# Fitting a nanobody to ribosomal protein uL22

The surface this nanobody covers is a short stretch of helix and loop on large ribosomal subunit protein uL22. It mixes nonpolar side chains, including a phenylalanine, a valine and a methionine, with polar ones such as asparagine, glutamine and lysine.

The target: MQVKATAKYMRVSPQKVRKVADAVKGKPVEAGLNVLQFMPQKSAAMIAKVIRSAVANAEVGGVDVDDLVIKGVIADQGPTLKRFRARAQGRGARILKRTSHITVVLEQ

The starting binder, a 116-residue VHH: QLQLVESGGGLVQAGGSLRLSCTASGSTVAMGWFRQGPGKEREFVAVIVVSDGSTYYVDSVKGRFTISRDNAKNTLYLQMNSLKSEDTAVYYCAALYVRNPSRKYWGKGTRVTVSS

Every structure and binding outcome here is predicted, not measured. Residues are numbered sequentially along each chain, without an antibody numbering scheme.

At the start, binder residues A30, F34, F44, V47, L96 and K104 gather around target F38. The binder's V49 meets target A31, its S54 meets target K27, and its Y56 lies across target A23, V35 and M39. Binder S102 and K104 form hydrogen bonds with target Q37. Each step makes one substitution in the working design, meaning the best binder so far, and is compared with it.

## Step 1: R99→S

As a result of R99→S, predicted affinity is neither gained nor lost. Neither arginine nor serine makes a lasting contact with the target here. New hydrogen bonds appear elsewhere, from the backbone of binder T55 to target K27 and from binder K104 to the backbone of target F38, without an evident benefit. R99 stays.

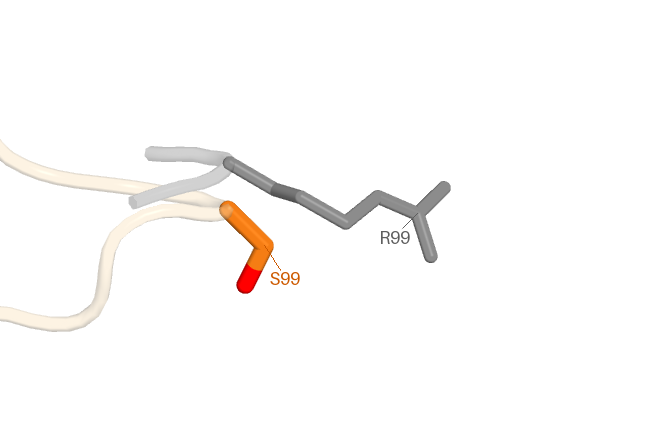
R99→S, with the old side chain gray and the new one orange; target residues, blue in these close-ups, are too distant to appear here. Dashes in these pictures mark polar contacts in a single prediction; only those that persist from model to model count as bonds in the text.

## Step 2: S102→D

Given S102→D, binding is expected to be about the same. This binder residue reaches target Q37 through a backbone hydrogen bond, which aspartate can make just as serine does. Binder Y56 loses contact with target V35 at no apparent cost. S102 stays.

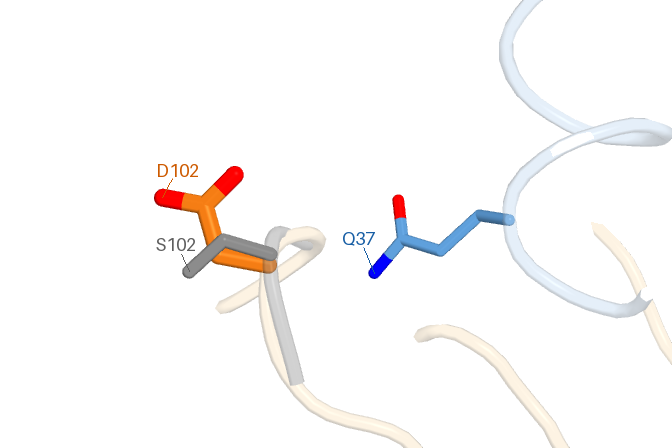
S102→D beside target Q37.

## Step 3: V47→P

The effect of V47→P on modelled binding is neutral. Proline is compact and nonpolar like valine, and it rests against the same target residues, V35 and F38. Binder F44 picks up target M39, while binder Y56 lets go of target V35. The working design keeps valine.

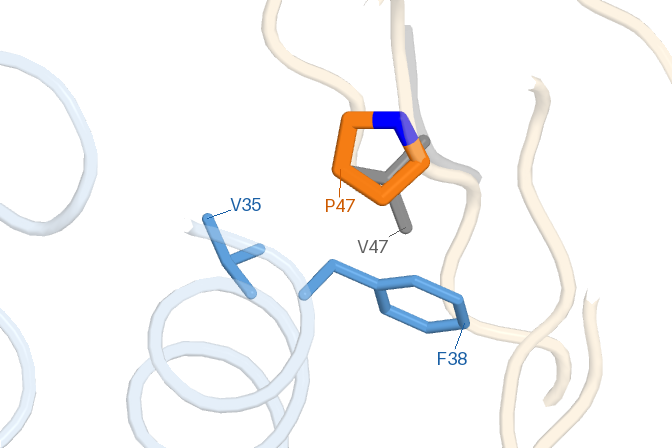
V47→P with target V35 and F38.

## Step 4: L96→F

With L96→F, predicted affinity drops. Leucine touches target N34, Q37 and F38, whereas phenylalanine holds only Q37 and F38. Binder S102 also loses its hydrogen bond to target Q37, and binder K104 its packing against target F38. The larger, flat ring may be disturbing its neighbours. Leucine remains.

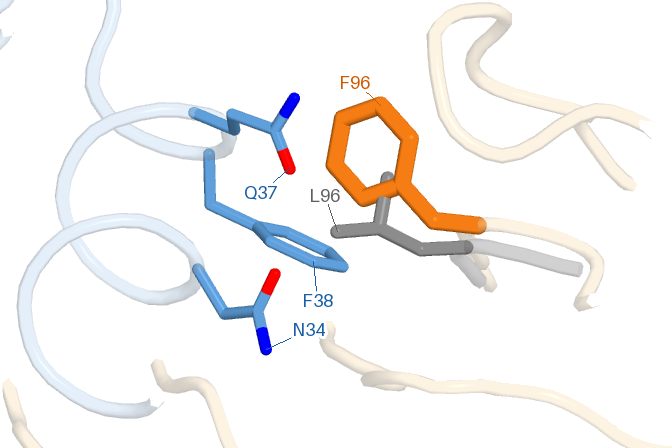
L96→F with target N34, Q37 and F38.

## Step 5: L96→Y

Given L96→Y, weaker binding is expected. Tyrosine gives up target N34, keeps Q37 and F38, and adds a hydrogen bond to the Q37 backbone. Binder V49 now reaches target N34, but binder S102 and K104 lose their hydrogen bonds to target Q37, and K104 comes off target F38. The new bond seemingly cannot repay what the ring displaces, so L96 stays.

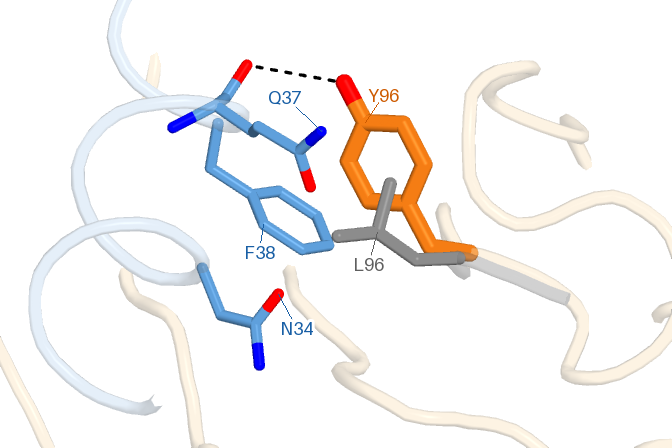
L96→Y with target N34, Q37 and F38.

## Step 6: S54→R

The effect of S54→R on predicted binding is strongly detrimental. Serine sits against target K27, while the arginine variant cannot be placed reliably on the target at all. A long, positive side chain beside a lysine could bring both crowding and repulsion, though there are no dependable new contacts to confirm this. Serine is kept.

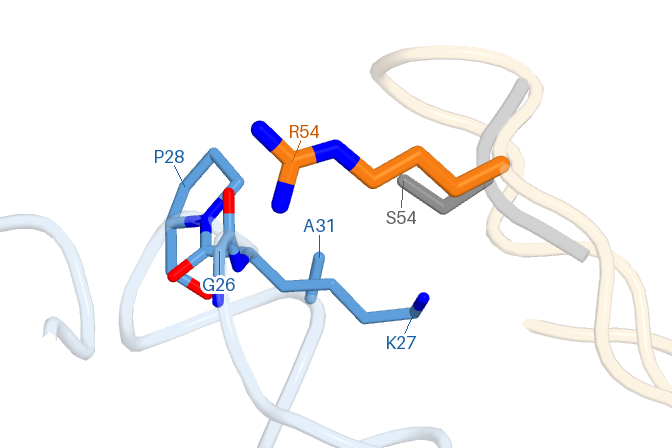
S54→R laid onto the earlier design's pose, with target G26, K27, P28 and A31.

## Step 7: G32→W

As a result of G32→W, much of the predicted affinity is lost. Binder G32 only grazes target F38, and with tryptophan there the complex has no trustworthy arrangement. A faint contact need not mean there is room to fill: glycine's lack of a side chain may be what leaves space for the target's ring. G32 stays.

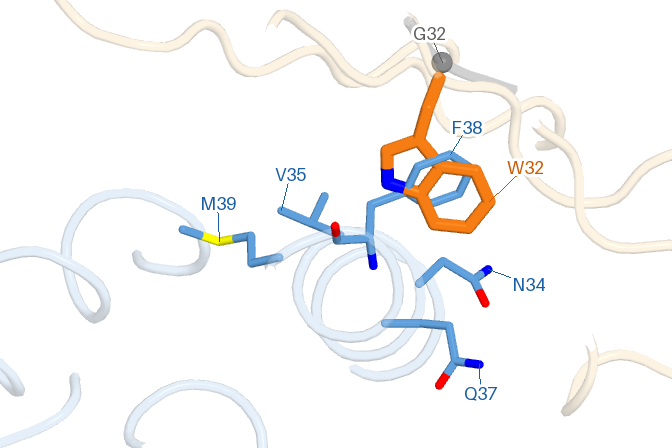
G32→W laid onto the earlier design's pose, with target N34, V35, Q37, F38 and M39.

## Step 8: V49→A

Given V49→A, binding is expected to improve. Alanine keeps valine's contact with target A31. Elsewhere, binder V29 gains target N34 and binder A94 gains target F38, while binder F44 leaves target F38 and binder Y56 leaves target V35. The smaller side chain plausibly lets the binder settle more comfortably against the helix. A49 enters the working design.

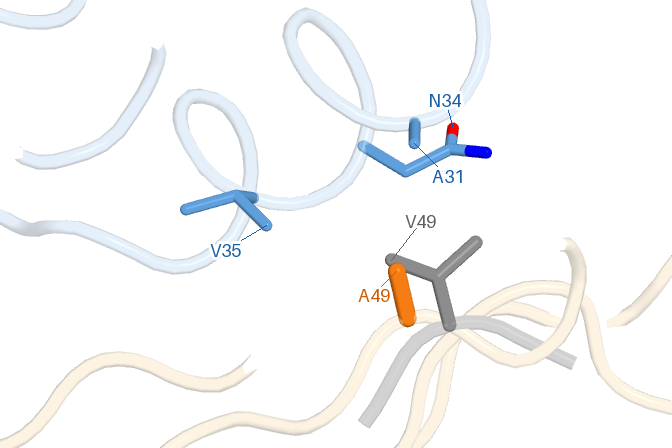
V49→A with target A31, N34 and V35.

## Step 9: V47→W

V47→W has a severely harmful effect on modelled binding. Valine nestles against target V35 and F38, but the tryptophan variant finds no convincing way to sit on the target. Since proline is tolerated here, the bulk of the indole ring is the likely problem. V47 stays.

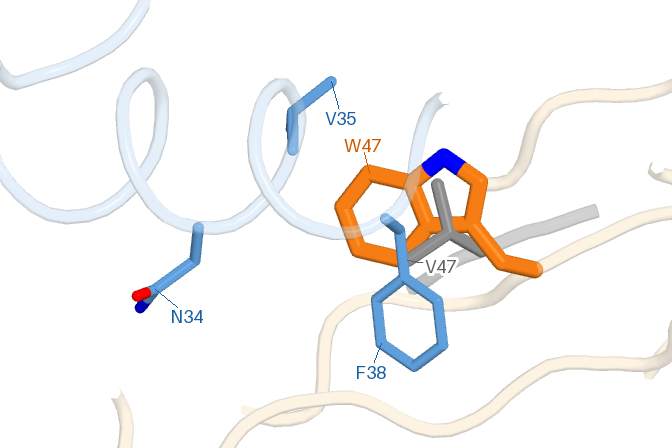
V47→W with target N34, V35 and F38.

## Step 10: L96→K

With L96→K, predicted affinity falls sharply. Lysine still touches target Q37 and F38 but loses N34, and the backbone hydrogen bond from binder S102 to target Q37 disappears, as it does with both aromatic replacements. Leucine's shape seems to suit this spot, and a charge next to a nonpolar ring may add a further penalty. L96 is retained.

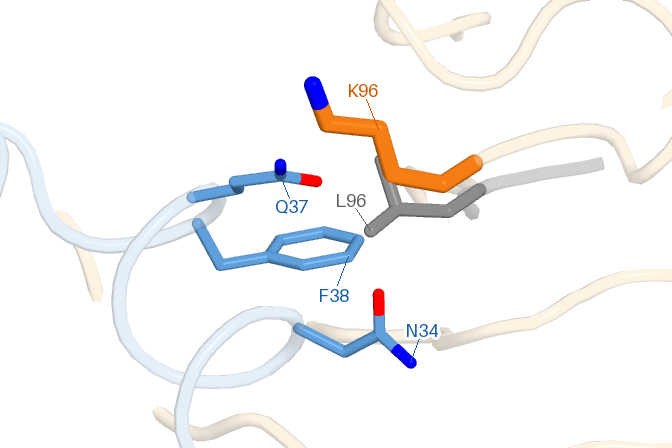
L96→K with target N34, Q37 and F38.

## Step 11: S54→Y

Given S54→Y, far weaker binding is expected. Tyrosine touches more of the target than serine does, adding A23 and V35 to K27, and binder F44 regains target F38. However, binder A49 loses target A31 and binder A94 loses target F38. Together with the arginine result, this suggests that a large residue here props the surfaces apart. S54 stays.

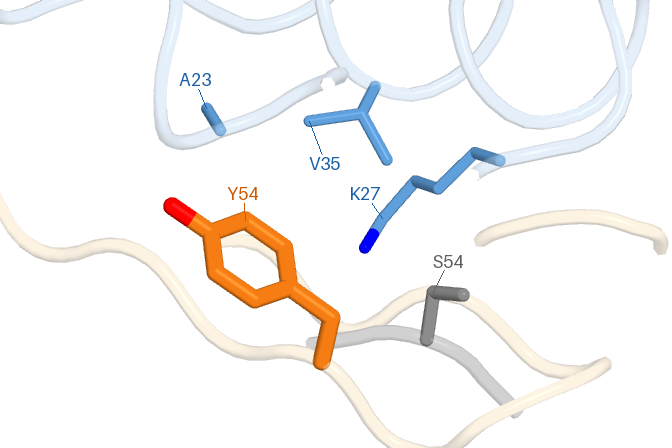
S54→Y with target A23, K27 and V35.

## Step 12: M31→E

The effect of M31→E on predicted binding is favorable. Methionine and glutamate both merely brush target F38, so the changes lie elsewhere. Binder A30 shifts from target F38 to N34, binder F44 returns to target F38, and the backbone of binder T55 bonds to target K27. Meanwhile, binder L96 loses target N34, and binder K104 loses its hydrogen bond to the target Q37 backbone.

This mixed exchange does not clearly explain the gain. E31 joins A49 in the working design.

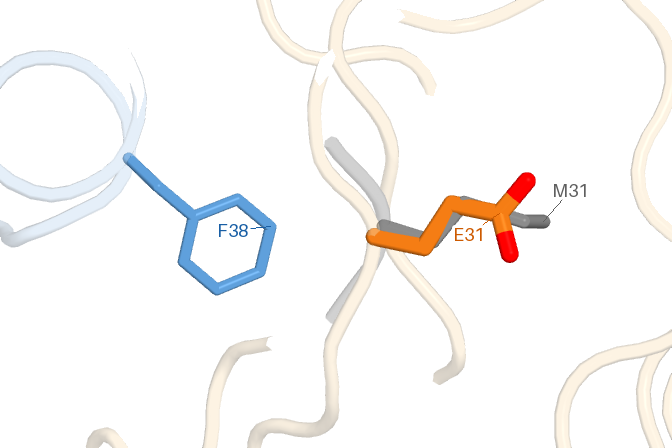
M31→E beside target F38.

## Step 13: Y56→I

As a result of Y56→I, predicted affinity rises. In the working design, tyrosine touches target D22, A23 and M39. Isoleucine keeps target A23 and M39, drops D22, and adds K27 and V35. A branched aliphatic side chain probably fits this largely nonpolar patch better, and the carbon stem of the target's lysine can offer packing surface too. I56 is carried forward.

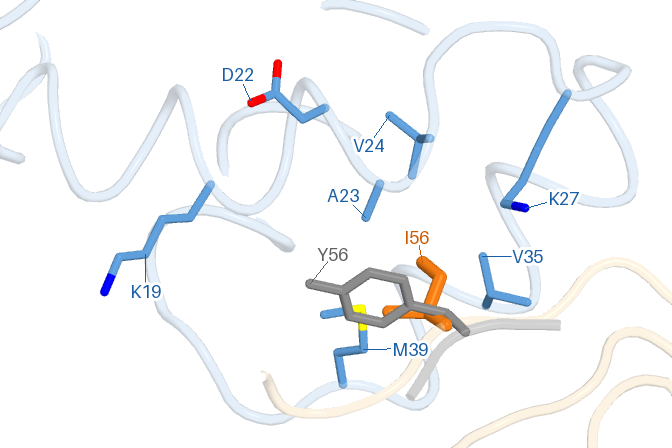
Y56→I with nearby target residues, including D22, A23, K27, V35 and M39.

## Step 14: V47→I

Given V47→I, binding is expected to be greatly diminished. Valine contacts target V35 and F38, whereas the isoleucine variant yields no credible bound position. The side chain grows by just one carbon, which suggests a tight size limit in this working design, consistent with the earlier proline and tryptophan results. Valine stays.

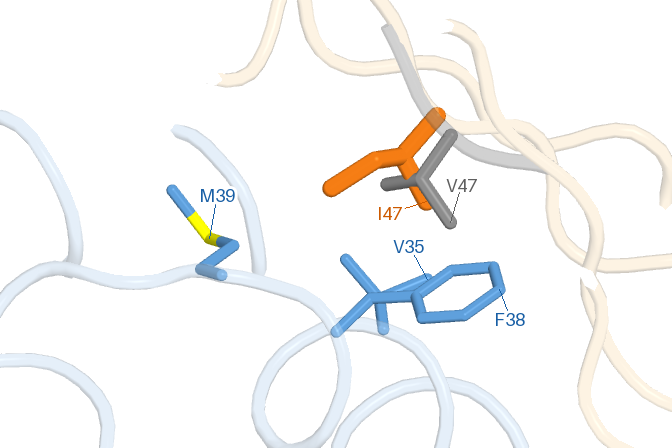
V47→I with target V35, F38 and M39.

## Step 15: I56→V

I56→V has an essentially neutral effect on computed binding. Valine holds target A23, V35 and M39 and loses only K27. That points to the nonpolar patch, more than the reach to the lysine, as what matters for this position. The working design keeps I56.

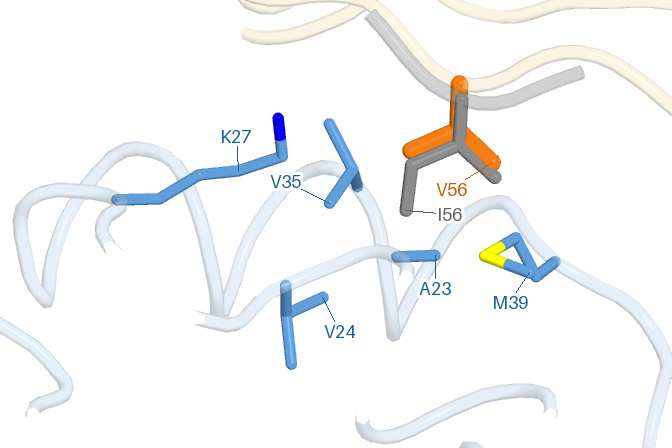
I56→V with target A23, V24, K27, V35 and M39.

## Step 16: V29→Y

With V29→Y, predicted affinity declines. Tyrosine keeps valine's contact with target N34 and adds both packing and a hydrogen bond with target Q37. The binder's backbone bond to that glutamine moves from S102 to P101. The ring may be rearranging an interaction that was better left alone, and V29 stays.

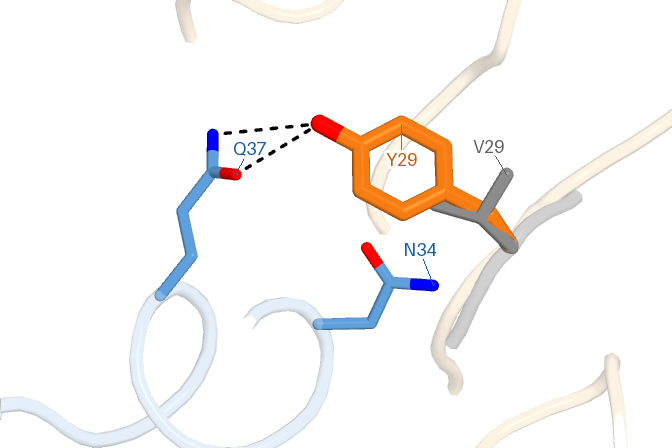
V29→Y with target N34 and Q37.

## Step 17: A49→V

Given A49→V, which restores the starting residue, much weaker binding is expected. Either side chain touches target A31. Binder L96 regains target N34 and binder K104 its bond to the target Q37 backbone, but binder A30, F34 and F44 lose target N34, P40 and F38, respectively. As in step 8, size here appears to influence how the whole binder sits. A49 stays.

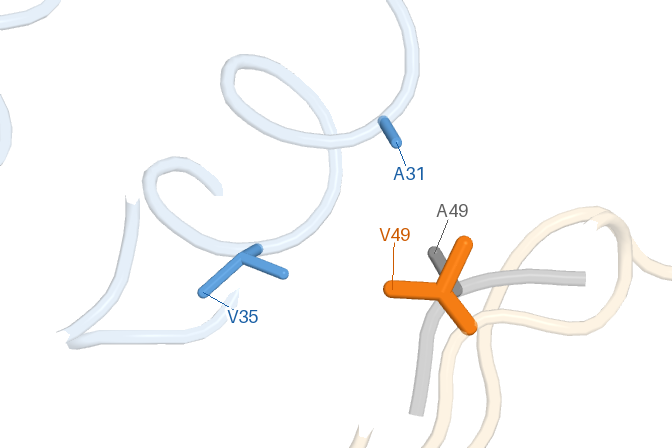
A49→V with target A31 and V35.

## Step 18: S102→D

The effect of S102→D on predicted binding is neutral in this working design, as it is in the starting one. The backbone hydrogen bond to target Q37 persists with either side chain, and no other contact changes. S102 is kept.

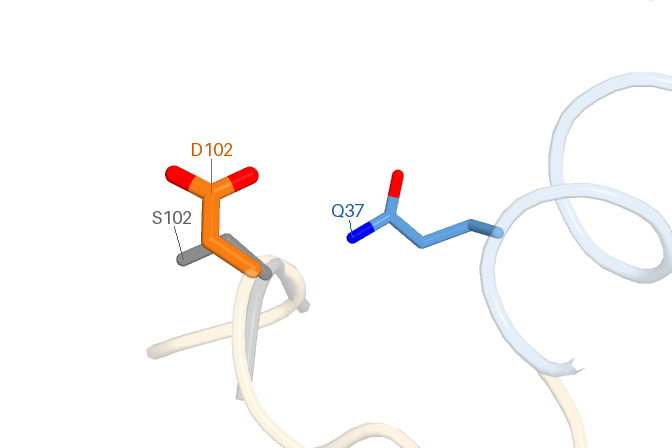
S102→D with target Q37.

## The resulting design

The best design carries V49→A, M31→E and Y56→I. It is predicted to bind far better than the start, and its interface is modelled with confidence.

Its sequence: QLQLVESGGGLVQAGGSLRLSCTASGSTVAEGWFRQGPGKEREFVAVIAVSDGSTIYVDSVKGRFTISRDNAKNTLYLQMNSLKSEDTAVYYCAALYVRNPSRKYWGKGTRVTVSS

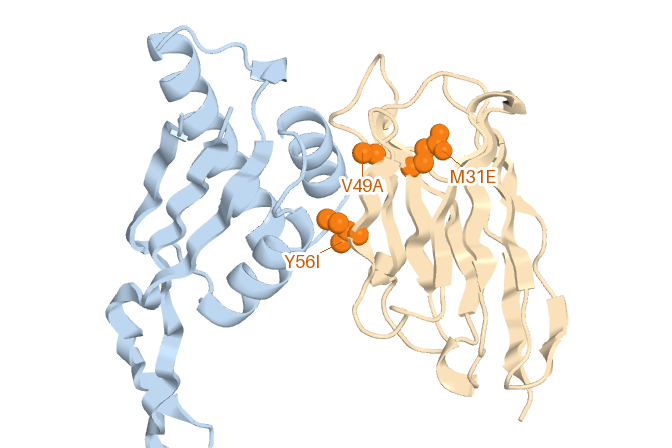
The whole final complex, with the target pale blue, the binder pale orange and the side chains that differ from the start as orange spheres.

## What this target wants from a binder

The predictions favor a close, mostly nonpolar fit around target F38, supplied here by binder A30, F34, F44, V47, A94, L96 and K104. Binder position 47 does best with something compact: valine or proline serves, while isoleucine and tryptophan fare very badly. Leucine is preferred at binder position 96 over aromatic rings or lysine, and glycine at 32 over tryptophan.

Beside that centre, the predictions favor modest side chains on the binder: alanine at 49 against target A31, serine at 54 against target K27, and isoleucine or valine at 56 over target A23, V35 and M39. They also prefer valine to tyrosine at binder position 29 and, for unclear reasons, glutamate to methionine at 31.

The backbone hydrogen bond from binder position 102 to target Q37 looks worth preserving, since each variant that loses it is predicted to bind less well. Serine and aspartate both provide it. The main thing to avoid is added bulk at this interface, which is disfavored even when the larger side chain makes new contacts of its own.